Sequence changes in a nanobody against the YsxB-like protein

The target was the YsxB-like protein: MIEATLTENTLDVKGHAGYDKPGKDIVCAAVSILIFTFCEVNKDRLEIETYNADEIAVRFEETVDTSYIKTGFSFMINEYPNNVKFSMSTE

The starting nanobody, numbered sequentially along its chain, was: QVQLVESVGGLVQPGDSLRLSCAASGPDFDYNDMAWFRQVPGKEREFVSHIAPMGRTNYADSVEGRFTISRDSAKRTVYLQMNTLAPEDTAAYYCAARSTLDNDYDNPEEYDSWGQGTLVTVSS

All structures here were predicted, and the binding outcomes were computed from them rather than measured.

The first mutant was M54->G, in CDR2 of the nanobody, where methionine lay against T71, S74, F75 and N78 on a target helix. With this change included, the binder was predicted to fall far short of the starting sequence, which remained the parent. No reliable bound arrangement emerged, probably because glycine had no side chain to cover that face of the helix.

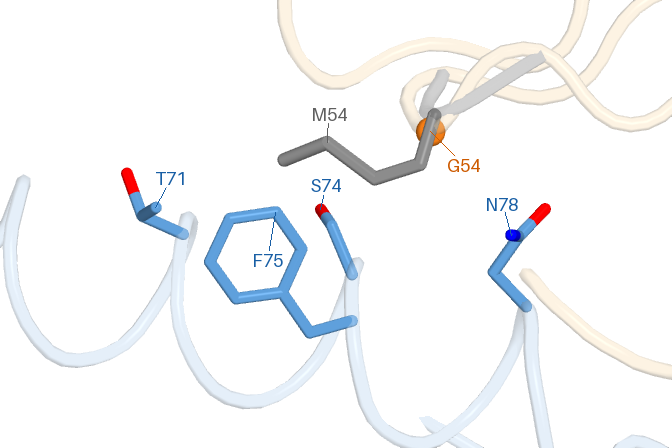
M54->G beside target T71, S74, F75 and N78, with the old side chain in gray, the new residue in orange and the target's residues in blue. These views use one predicted model apiece and draw its polar contacts as dashes; the text goes by what most predictions agree on, which may be fewer bonds.

Next came N32->L/S99->Y. In CDR1, N32 only grazed target M88, while S99 in CDR3 rested against M88 and hydrogen-bonded to its backbone through both main chain and side chain. The computed verdict was improved binding, and both changes entered the parent sequence. Y99 kept the main-chain bond and lay against target M88 and T90, and the binder's Q1 also reached T90. L32 remained peripheral. The broader surface of the aromatic ring was a plausible explanation, although neither change was tested alone.

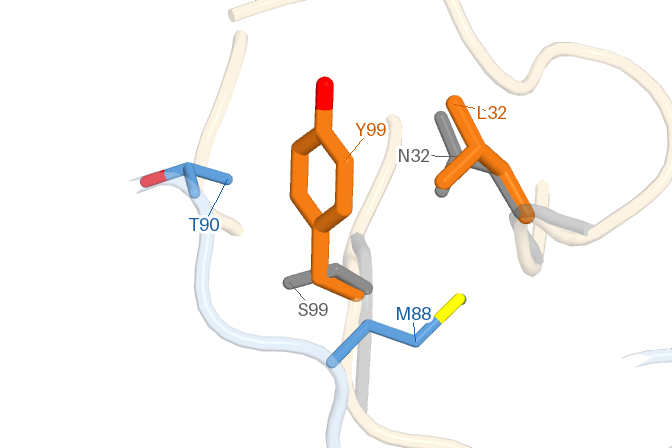
N32->L/S99->Y with target M88 and T90.

Y99->G/T100->I replaced that tyrosine and its CDR3 neighbor, a threonine that leaned on K85 and hydrogen-bonded to S87 in the target strand. For this mutant, predicted affinity declined steeply. G99 retained only the backbone bond to target M88, I100 just brushed K85, F86 and S87, and the binder's Q1 left T90. Backbone pairing apparently could not make up for losing the ring and the threonine hydroxyl together.

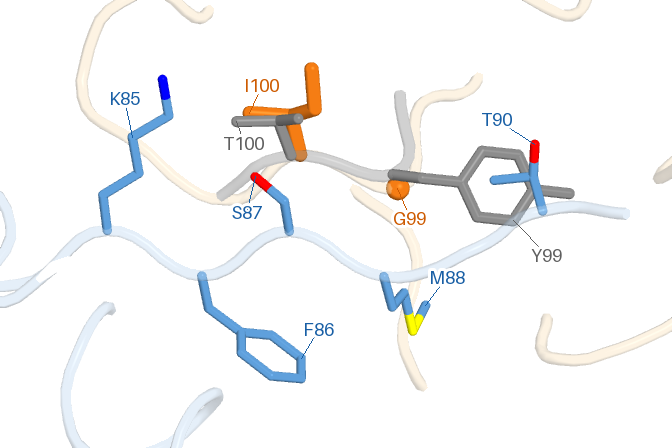
Y99->G/T100->I with target K85, F86, S87, M88 and T90.

Further along CDR3 was L101->F/N103->D. The leucine nestled against target I77 and F86 and paired with the F86 backbone, while the asparagine touched target P81 and hydrogen-bonded to N82. The model indicated a much weaker interface and could not place the binder with confidence. Phenylalanine may have been too bulky between helix and strand, or aspartate, which is charged and lacks an amide donor, may have suited the target loop poorly.

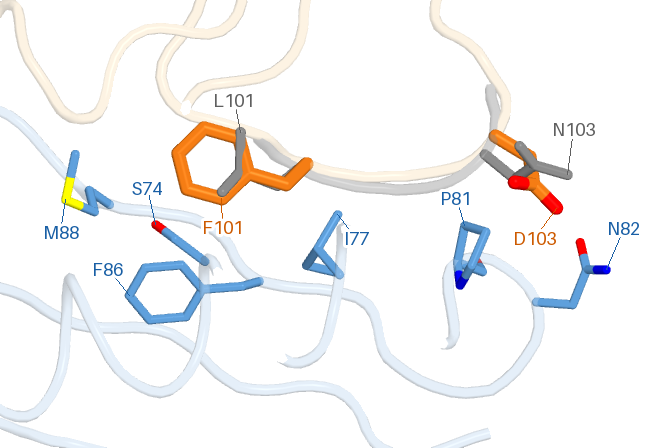
L101->F/N103->D among target I77, P81, N82 and F86.

M54->N put a small amide in place of the CDR2 methionine, which in the parent sequence covered target S74, F75 and N78. Introducing it gave far looser predicted binding, without a dependable pose. Asparagine is shorter and more polar than methionine, so it probably could not lay a comparable stretch of nonpolar chain across the helix.

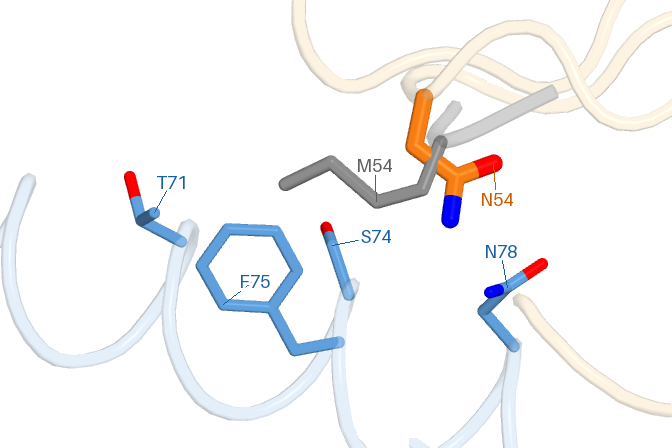
M54->N near target T71, S74, F75 and N78.

P53->G/R56->Y altered CDR2 on either side of that methionine. The proline made glancing contact with target S74, and the arginine lay along target N78 and P81, with hydrogen bonds to N78 involving the backbone of each partner. As long as it carried this pair, the binder was expected to underperform the parent sequence badly. Its placement became uncertain. A more flexible loop or the loss of arginine's reach and hydrogen bonding could each have contributed.

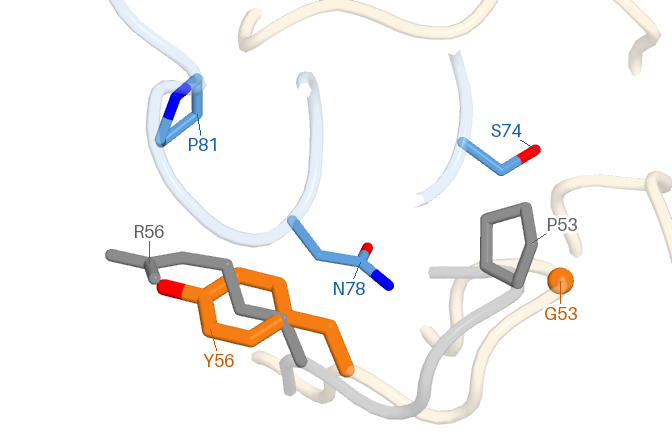
P53->G/R56->Y with target S74, N78 and P81.

In CDR1, D28->P/Y31->L replaced an aspartate that formed a salt bridge with target K70 and a tyrosine that rested on K70 and M88. The verdict from the prediction was greatly reduced binding, and no trustworthy complex was obtained. The pair removed a complementary charge and an aromatic surface at once, and proline may also have distorted the loop, so the cause could not be narrowed down.

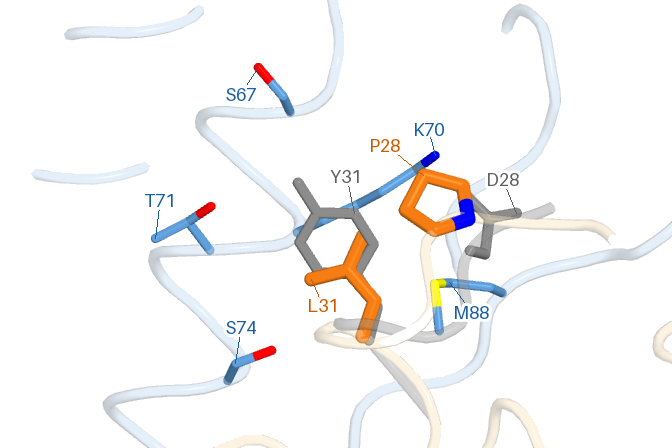
D28->P/Y31->L laid onto the parent's pose, near target S67, K70, T71, S74 and M88.

M54->G then came up again, now in the parent sequence carrying L32 and Y99, where the methionine contacted target S74, F75 and N78. The modelled affinity of this mutant declined, though the drop was smaller than before. This time a pose survived, with G54 only skimming target N78 and the binder's Q1 no longer meeting T90. The earlier changes perhaps helped hold the nanobody in place without replacing the lost helix contacts.

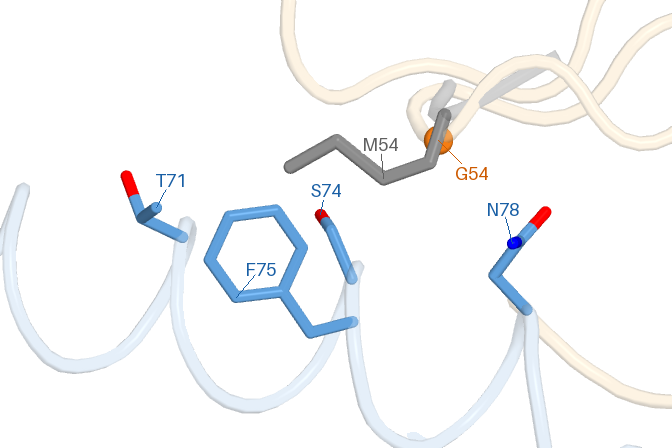
M54->G alongside target T71, S74, F75 and N78.

Y31->D/R56->D placed acids in both CDR1 and CDR2. The tyrosine had covered target K70 and M88, and the arginine had engaged target N78 and P81. According to the model, the interface weakened severely, and the binding mode was unresolved. Short carboxylates were probably poor substitutes for large side chains lying against the target, since they offer little surface and are costly to remove from water.

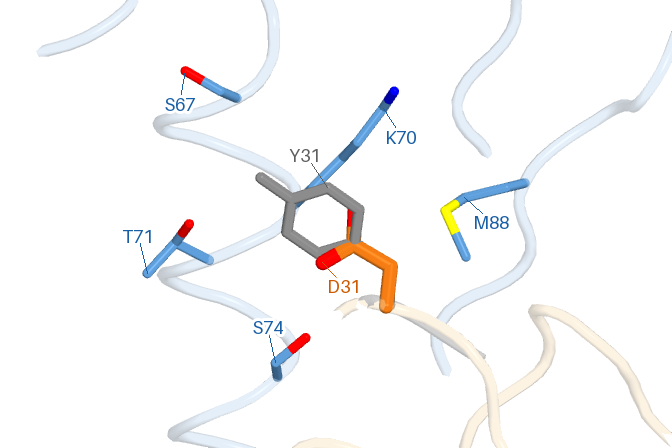
Y31->D laid onto the parent's pose, near target S67, K70, T71, S74 and M88.

T100->S removed a methyl group from the CDR3 residue that touched target K85 and hydrogen-bonded to S87. On introducing it, we saw looser binding in the prediction. Serine kept the bond to S87 but lost the K85 contact, and the binder's Q1 came away from target T90. The methyl therefore seemed useful, either by meeting the hydrocarbon stem of the lysine or by favoring an extended backbone.

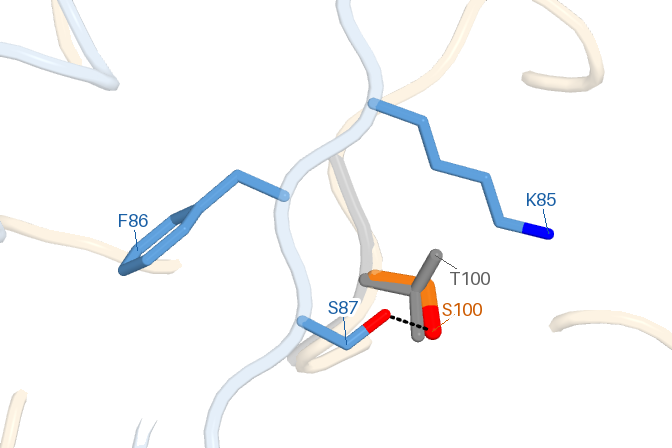
T100->S beside target K85, F86 and S87.

Y31->D was next made alone, removing the CDR1 ring from target K70 and M88. With this change in place, the binder was predicted to trail the parent sequence by a wide margin, and it had no well-defined pose. This change was thus damaging even with the binder's R56 intact. Although a lysine was nearby, the site apparently preferred a broad packing surface to another negative charge.

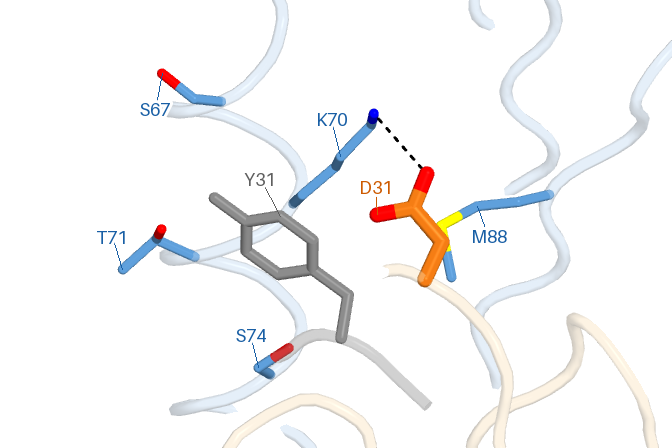
Y31->D with target S67, K70, T71, S74 and M88.

L101->E/D102->T changed the CDR3 leucine seated against target I77 and F86, along with the aspartate that touched target K85 and formed a salt bridge with it. The computed verdict was sharply reduced binding, with no convincing docked arrangement. Glutamate would have brought a charge into a hydrophobic patch, while threonine could not supply the ion pair. Either could have accounted for the loss.

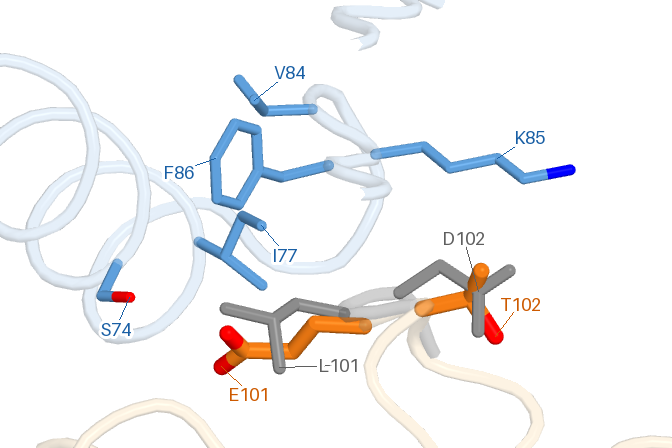
L101->E/D102->T among target S74, I77, V84, K85 and F86.

D28->R reversed the charge of the CDR1 residue paired with target K70. For this mutant, predicted affinity fell heavily, and the nanobody could not be positioned reliably. The simplest reading was that attraction to the lysine had become repulsion. The parent sequence still carried only N32->L/S99->Y.

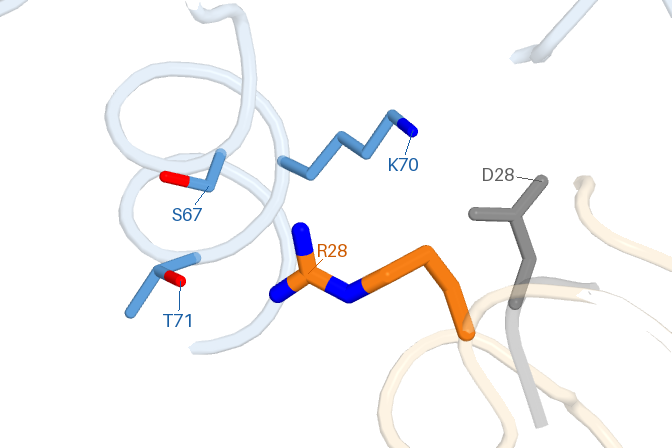
D28->R laid onto the parent's pose, near target S67, K70 and T71.

D28->Y/A52->Y replaced the same partner of target K70, plus a CDR2 alanine that scarcely reached target N78. The model reported a stronger interface, and this mutant became the parent sequence. Y28 traded the salt bridge for contact with target K70 and T90, while Y52 settled against I77 and P81. Elsewhere, the binder's Y31 gained a hydrogen bond to target T71, its G55 backbone bonded to N78, and its L101 reached S74. Binder Q1 lost target T90, and binder N103 lost P81. Added packing probably outweighed the losses, but the share of each tyrosine was unknown.

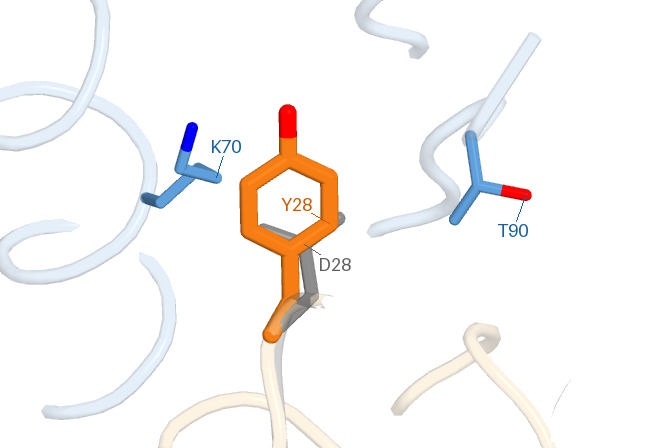
D28->Y with target K70 and T90.

Y28->D/M54->K restored aspartate where tyrosine had met target K70 and T90, and replaced the methionine then lying across target T71, S74, F75 and N78. Introducing the pair gave tighter predicted binding, so both changes were carried forward. D28 recovered its salt bridge, and K54 lay along target S74, F75 and N78, although the bond from binder Y31 to T71 and the contact of binder L101 with S74 disappeared. Lysine's long hydrocarbon stem likely stood in for methionine as glycine and asparagine could not. The contacts did not reveal which change produced the gain.

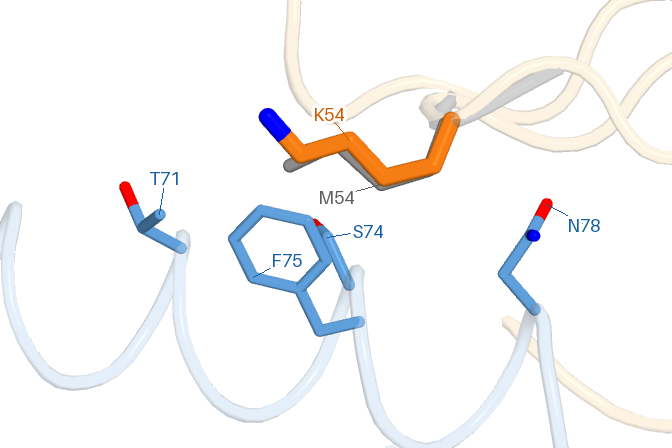
M54->K against target T71, S74, F75 and N78.

Y52->L put a smaller, aliphatic side chain where the CDR2 tyrosine had rested on target I77 and P81. With leucine included, the binder was expected to outbind the parent sequence, and the change was kept. L52 only brushed target I77 and N78, while the binder's neighboring P53 now pressed against S74. Less bulk may have let the loop sit better on the helix, since the leucine's own contacts did not explain the improvement.

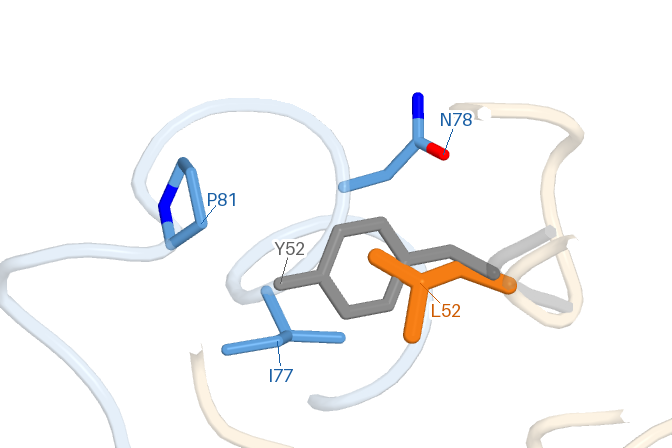
Y52->L near target I77, N78 and P81.

The best design overall carried N32->L/A52->L/M54->K/S99->Y, had a confidently modelled interface, and was predicted to bind far better than the starting nanobody: QVQLVESVGGLVQPGDSLRLSCAASGPDFDYLDMAWFRQVPGKEREFVSHILPKGRTNYADSVEGRFTISRDSAKRTVYLQMNTLAPEDTAAYYCAARYTLDNDYDNPEEYDSWGQGTLVTVSS

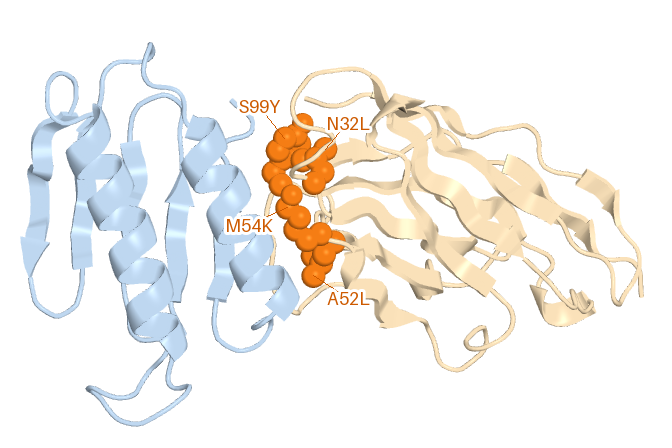
The whole final complex, with the target in pale blue, the binder in pale orange and the side chains that differ from the start as orange spheres.

Taken together, the predictions favored a binder that paired CDR3 with the target strand and covered the adjacent helix with CDR1 and CDR2. In CDR3, that meant backbone bonds from positions 99 and 101 to target M88 and F86, with threonine preferred to serine at 100. The best design also had an aromatic ring at 99, leucine at 101, an acid at 102 facing target K85 and an amide at 103 facing target N82, although these positions were only ever changed in pairs.

Along the helix, the predictions favored tyrosine at binder position 31 and a long side chain, methionine or lysine, at 54. Leucine was preferred to tyrosine at 52, and P53 and R56 were best left in place on the evidence of paired changes. Position 28 suited aspartate opposite target K70, though tyrosine was accommodated in one pair. The clearest things to avoid were arginine at 28, aspartate at 31, and glycine or asparagine at 54. With less certainty, the predictions also argued against stripping the side chain from 99 or adding charge or bulk at 101.